# Substitutions in a nanobody against a DUF192 protein

The starting design is a 118-residue nanobody modelled against a DUF192 domain-containing protein from Actinomycetota.

Target: MGSRVDGRGVLAGVADGVPVEVAASYRARTRGLLGRDGIAGALLLTPASGVHTFGMRFAIDVAYLDREFRVLAVRTMRPGRLGRPRVRARHVLEAEAGAMARWGLRPGVRVEVRAEGS

Starting design: EVQLVESGGGVVQPGGSLRLSCAASGFTISDSIMAWYRQAAGIERELIASITAFGVTSYVDSVKGRFTISRDNSENTMYLQMNSLRAEDTGLYYCARIDLFENPRTYWGQGTLVTVSS

In silico complex, binder last:
Amino acid sequence: MGSRVDGRGVLAGVADGVPVEVAASYRARTRGLLGRDGIAGALLLTPASGVHTFGMRFAIDVAYLDREFRVLAVRTMRPGRLGRPRVRARHVLEAEAGAMARWGLRPGVRVEVRAEGS
Amino acid sequence: EVQLVESGGGVVQPGGSLRLSCAASGFTISDSIMAWYRQAAGIERELIASITAFGVTSYVDSVKGRFTISRDNSENTMYLQMNSLRAEDTGLYYCARIDLFENPRTYWGQGTLVTVSS
């Protein structure tokens, strides 16, 4: 199986200007936010239909996104949990707990991710 | 194909110990998110312990300090050491491989029964 290339980006539209780390490789998607005490922006797991918080030190907000980056569901997840895969989800966005409410992310909202040049 | 075969269940008195095994074939457990679930009568299967590809373990509160998940990569086998067993630990124990990303699904074993009775 080929690996995918990790990267960086920025959210646009809703949550405009928020920096995004892109986890596309299997190791990066599995690692998630392990070893951190928080995150200032967002982490995008792509492709992904589910998420885990195993070994994490803090709670997060998760948004399940469809292929068009529309929010299917938003959940707050405590550490040590499994976010069950959703049939239509193709991406998962992670942020600090409470952040997605502040950004106005809710089902139906479209998230735009713009890649940054390296 | 992917196969998971649990063993080691049995009848044990409260306070006793059991070690469950999950022999895996068709994939490499050290490249996977692996978990133990349990199912008591009339209740949904619950995730109780997990181990990631990075070897990071996670437990639900009800088993922390009593159960230890581990793996032997050379034998492609996962274990659950269960100590200080209680009546509420009675149930069917399942080994699982959890895929969250491109092809999300959970692969299950057939289960091994643990009965804790006085």

All structures and binding effects are computed, not measured, and may be mistaken. Numbering is sequential along each chain, without an antibody scheme.

The binder's CDR3 lies along the target loop P47–H52, also reaching target R4, L82, P85 and the helical residues Y26, R29 and T30. CDR1 and CDR2 meet the same helical stretch, while binder I33, L47, S50, T52 and S58 surround target F54. Each candidate is compared with the parent sequence, the best design so far.

## Candidate 1: F101D, E102W

Binder F101 rests against target Y26, R29, T30 and A48, while E102 forms salt bridges with target R4 and R29 and touches P47. With F101D and E102W, the candidate is predicted to bind far more poorly than the parent sequence.

No reliable pose emerges. Losing both the ring at 101 and the charge at 102 may be responsible, but their effects cannot be separated.

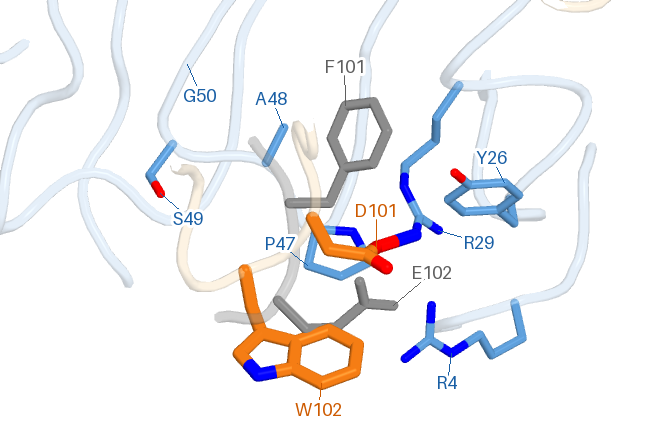
F101D and E102W near target R4, Y26 and R29, with old side chains gray, new ones orange and target residues blue. In every panel, a dashed line is a polar contact in that particular model; the discussion ignores those that don't recur across predictions.

## Candidate 2: N103G

Binder N103 has no consistent contact with the target. In the prediction, N103G appears to compromise binding severely, and it is dropped.

The binder cannot be placed with confidence. Contacts do not explain this, though glycine may alter the shape of CDR3 in this sequence.

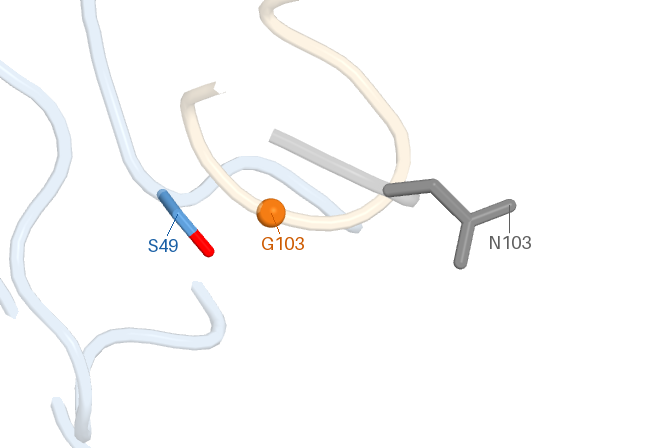
N103G laid onto the parent's pose, beside target S49.

## Candidate 3: F54L, P104Y

Binder F54 lies against target R27, T30 and R31, and binder P104 against target S49 and P85. Swap in F54L and P104Y and predicted binding ends up stronger. Both enter the parent sequence.

L54 keeps only target T30. Y104 retains the proline's partners, adds target G50 and R84, and hydrogen-bonds to the G83 backbone. Binder E102 gains a backbone hydrogen bond to target S49, while I33, L100 and F101 lose some packing. The tyrosine's broader coverage is a plausible reason, although neither substitution is tested alone.

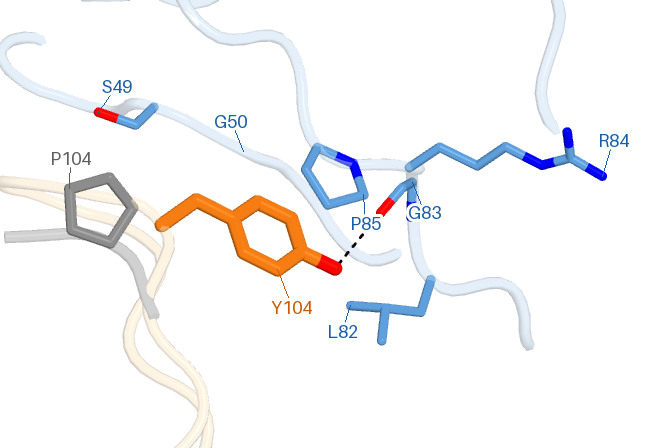
P104Y among target S49, G50, G83, R84 and P85.

## Candidate 4: L54R, L100I, Y104D

Binder L54 touches target T30, and Y104 spans the target loops around G50 and G83. Binder L100 pairs its backbone with target S49 and G50 and nestles against G50, V51, H52 and L82. L54R, L100I and Y104D together give a much poorer predicted binder, so the parent stands.

There is no dependable pose. Possible causes include positive charge beside an arginine-rich helix, altered branching at 100 and the missing ring at 104.

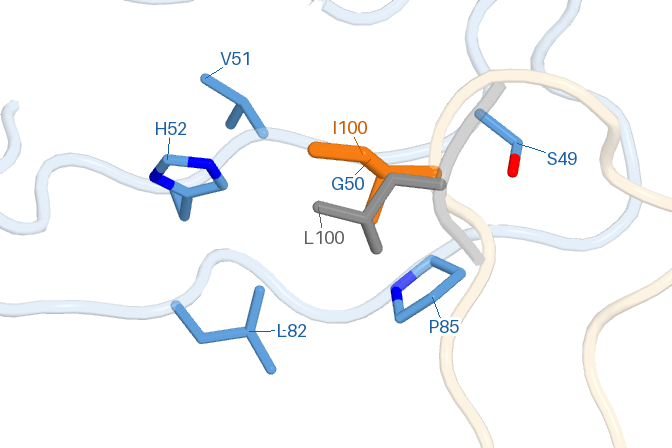
L100I beside target G50, V51, H52 and L82.

## Candidate 5: N103G

In the current parent, binder N103 only grazes target S49. As modelled here, N103G appears to boost binding, and it is carried forward.

G103 makes a backbone hydrogen bond to target S49, while binder F101 and E102 give up theirs to that residue and F101 gains contact with target T30. Only F54L and P104Y distinguish this from candidate 2. Glycine's flexibility may be useful once the neighbouring proline is gone.

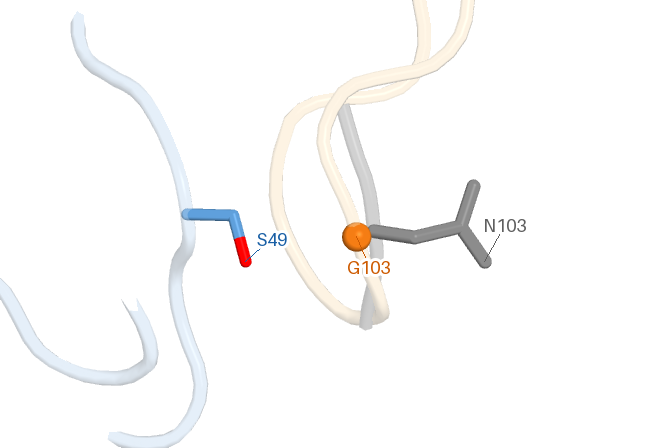
N103G next to target S49.

## Candidate 6: I33L

Binder I33, in CDR1, now contacts target H52. Put in I33L and the nanobody is expected to bind more tightly, making this the new parent sequence.

L33 touches both H52 and F54 of the target. Leucine is the same size but branches farther from the backbone, which probably helps it reach both rings.

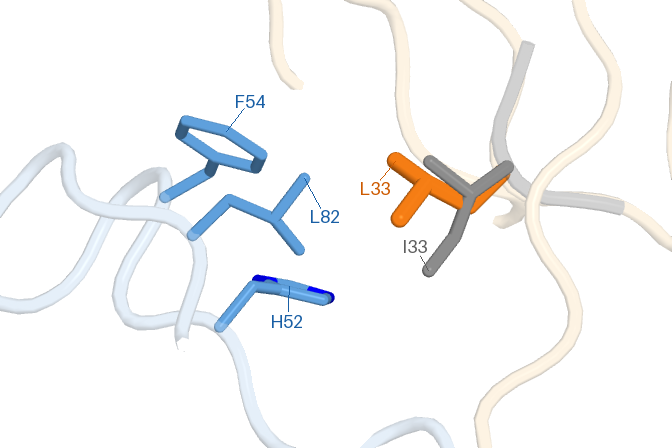
I33L with target H52, F54 and L82.

## Candidate 7: S50R

Binder S50, in CDR2, sits against target F54. S50R is predicted to make a far poorer binder than the parent and is set aside.

R50 still touches target F54, but binder S58 no longer does. Binder D31 and T52 gain packing with target Y26 and H52, respectively. A long, charged side chain may disturb the cradle around the target's phenyl ring.

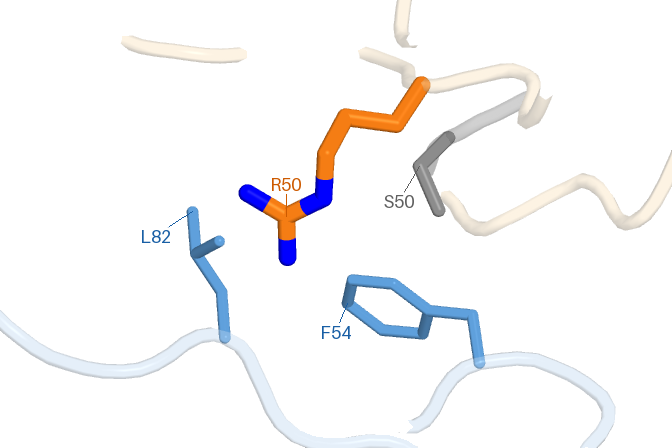
S50R near target F54 and L82.

## Candidate 8: V56T, L100H

Binder V56 skims target L34, F54 and G55, while L100 fits against target G50, V51, H52 and L82. By the computation, V56T with L100H appears to weaken binding greatly, and neither is kept.

The complex has no trustworthy pose. A polar histidine ring may suit the leucine's niche badly, but V56T could also contribute.

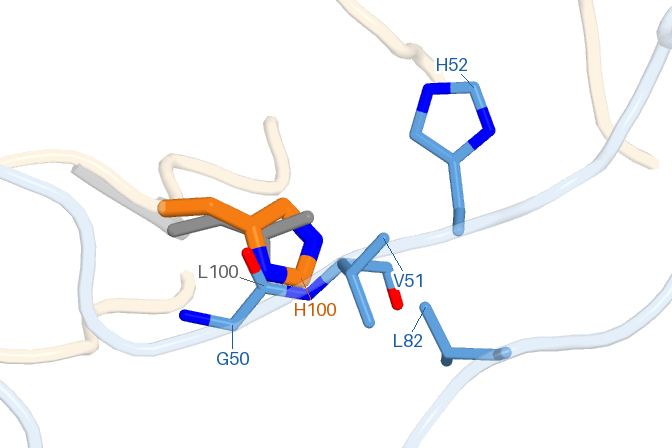
L100H among target G50, V51, H52 and L82.

## Candidate 9: S50D, E102D, Y104P

Binder S50 meets target F54, E102 pairs with target R4 and R29, and Y104 covers target S49, G50, R84 and P85. Swap in S50D, E102D and Y104P and modelled binding ends up far weaker. The parent is unchanged.

D50 still contacts target F54, though binder S58 loses it. D102 merely brushes target S49, without salt bridges, and P104 reaches only S49 and P85. These losses probably add up.

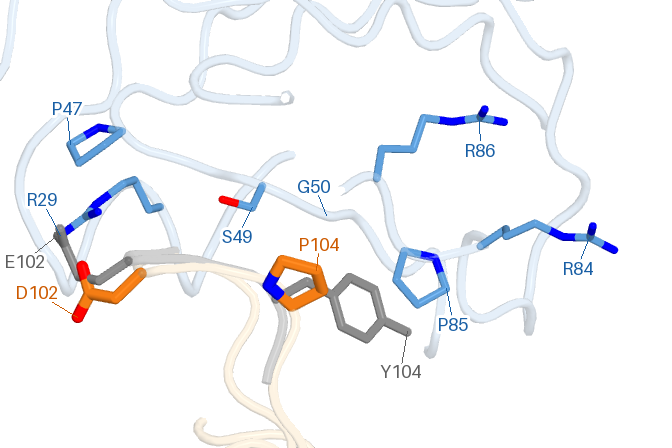
Y104P and E102D near target R29, S49, R84 and P85.

## Candidate 10: Y104F

Besides its ring contacts, binder Y104 hydrogen-bonds to the backbone of target G83. With Y104F, predicted binding is on par with the parent sequence, which keeps tyrosine.

F104 lies against target G50, L82 and P85 without that bond. This suggests that the aromatic ring matters more than the hydroxyl.

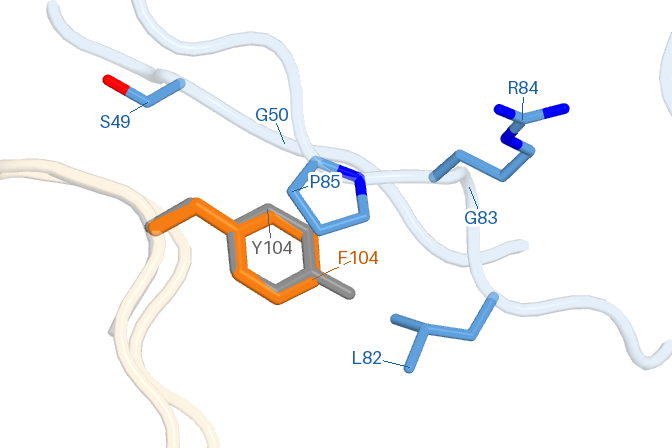
Y104F beside target G50, L82, G83 and P85.

## Candidate 11: F101Y, E102D

Binder F101 contacts target Y26, R29, T30 and A48 and shares a backbone hydrogen bond with A48. Binder E102 bridges to target R4 and R29. In the model, F101Y with E102D appears to impair binding heavily, so both are dropped.

Y101 hydrogen-bonds with target R29 but loses Y26 and the bond to A48, while D102 keeps both salt bridges. Binder V56 and I98 gain packing, but S58 loses target F54 and G103 its bond to target S49. The added hydroxyl or the shorter acid may shift CDR3; the salt bridges alone seem insufficient.

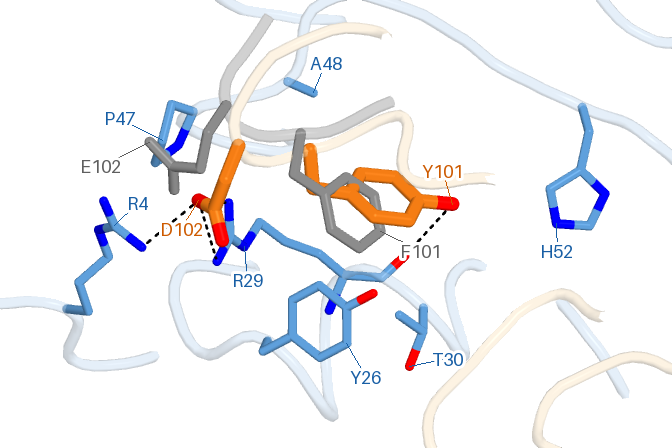
F101Y and E102D with target R4, Y26, R29, T30 and A48.

## Candidate 12: S32Y, T52I, V56A

Binder T52 rests on target F54. Binder S32 only grazes target Y26, as V56 does target L34, F54 and G55. Introduce S32Y, T52I and V56A and the nanobody comes out a stronger predicted binder. All three join the parent sequence.

I52 contacts target L34, H52 and F54, whereas Y32 and A56 stay marginal, near target Y26 and G55. Wider hydrophobic packing at 52 is the likeliest explanation, though it is not isolated.

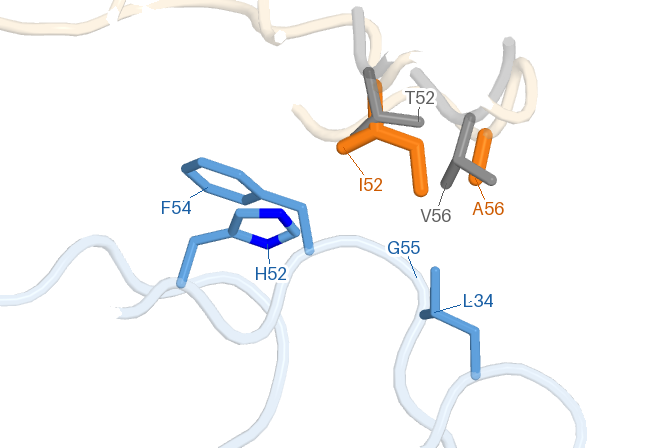
T52I and V56A near target L34, H52, F54 and G55.

## Candidate 13: F101S

Binder F101 sits among target Y26, R29, T30 and A48. F101S is expected to give a poorer binder than the parent and is not retained.

S101 makes backbone hydrogen bonds with target A48 and S49, but the ring's packing is gone. Binder E102 also loses its salt bridge to target R29, I52 its contact with L34, and Y104 its contact with S49. Serine seems too small to fill the space beside the helix.

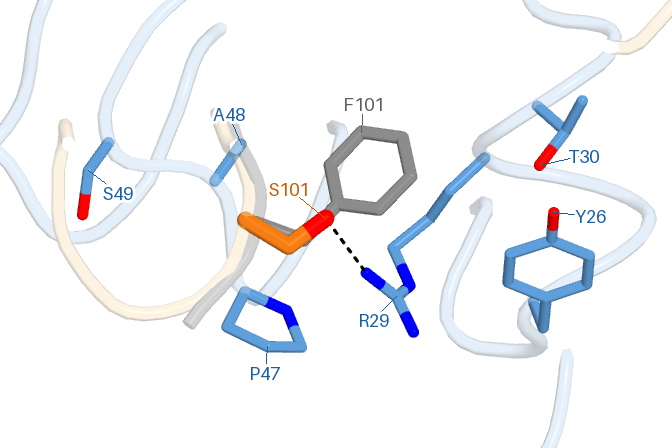
F101S beside target Y26, R29, T30, A48 and S49.

## Candidate 14: F101K

The parent's F101 lies against the target helix and bonds to the backbone of target A48. As computed, F101K appears to compromise binding, so phenylalanine stays.

K101 touches target Y26, R29 and T30 and hydrogen-bonds to T30, but loses A48. Its aliphatic stem may only partly replace the ring, while bringing positive charge near target R29.

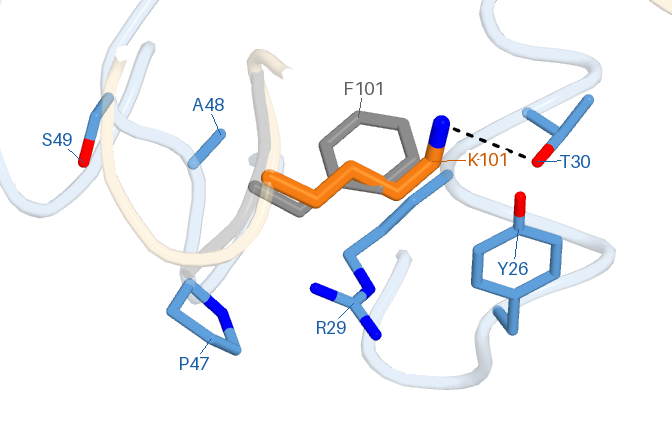
F101K among target Y26, R29, T30 and A48.

## Candidate 15: Y32S, L100V

Binder Y32 lightly brushes target Y26, and L100 contacts target G50, V51, H52 and L82. Swap in Y32S and L100V and predicted binding ends up much weaker. Neither is kept.

S32 has no lasting contact. V100 preserves the backbone bonds to target S49 and G50 but packs against G50 alone. Binder L54 and Y104 gain packing, and F101 loses its bond to target A48. Valine is probably too short, although Y32S may share the cost.

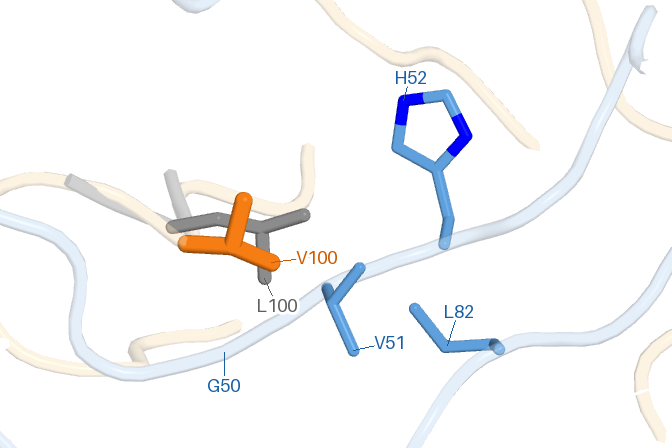
L100V with target G50, V51, H52 and L82.

## Candidate 16: G103P

Binder G103 makes a backbone hydrogen bond to target S49. With G103P, the candidate is predicted to be a far poorer binder, and the parent stands.

No convincing pose is found. Proline restricts the backbone and lacks an amide hydrogen, either of which could disrupt this part of CDR3.

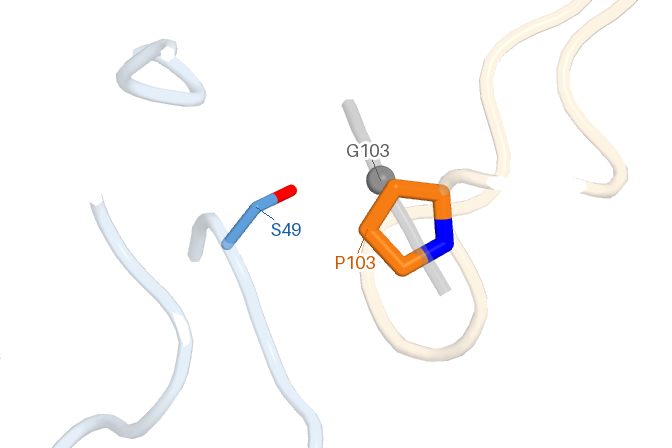
G103P next to target S49.

## The resulting design

The best design is candidate 12, carrying S32Y, I33L, T52I, F54L, V56A, N103G and P104Y. It is predicted to bind far better than the starting design, with a confidently modelled interface.

Final design: EVQLVESGGGVVQPGGSLRLSCAASGFTISDYLMAWYRQAAGIERELIASIIALGATSYVDSVKGRFTISRDNSENTMYLQMNSLRAEDTGLYYCARIDLFEGYRTYWGQGTLVTVSS

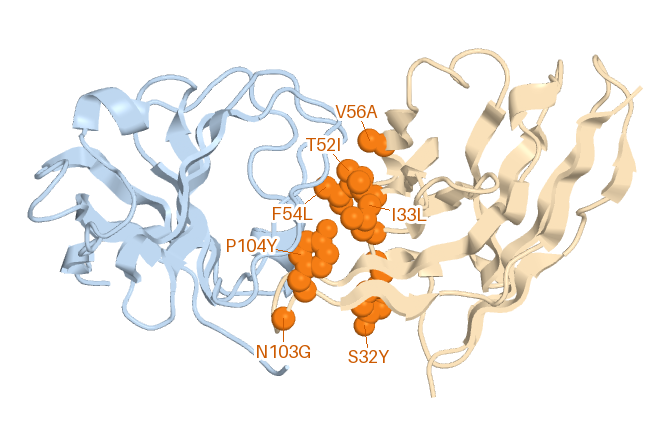
The final complex, with the target pale blue, the binder pale orange and side chains that differ from the start as orange spheres.

## What this target wants from a binder

The predictions favor a CDR3 whose backbone hydrogen-bonds along target A48–G50. On the binder, they favor leucine at 100 to reach target V51, H52 and L82, phenylalanine at 101 against the helix, and glutamate at 102 facing target R4 and R29, though 100 and 102 are only varied alongside other positions. Tyrosine or phenylalanine serves at 104, and glycine at 103 helps in the background containing L54 and Y104.

Around target H52 and F54, the predictions favor aliphatic side chains at binder 33 and 52, with L47, S50 and S58 completing the cradle for F54.

They disfavor arginine at binder 50, serine or lysine at 101, and proline at 103. Combinations that replace L100 or E102 also fare badly, even when the backbone bonds or salt bridges survive.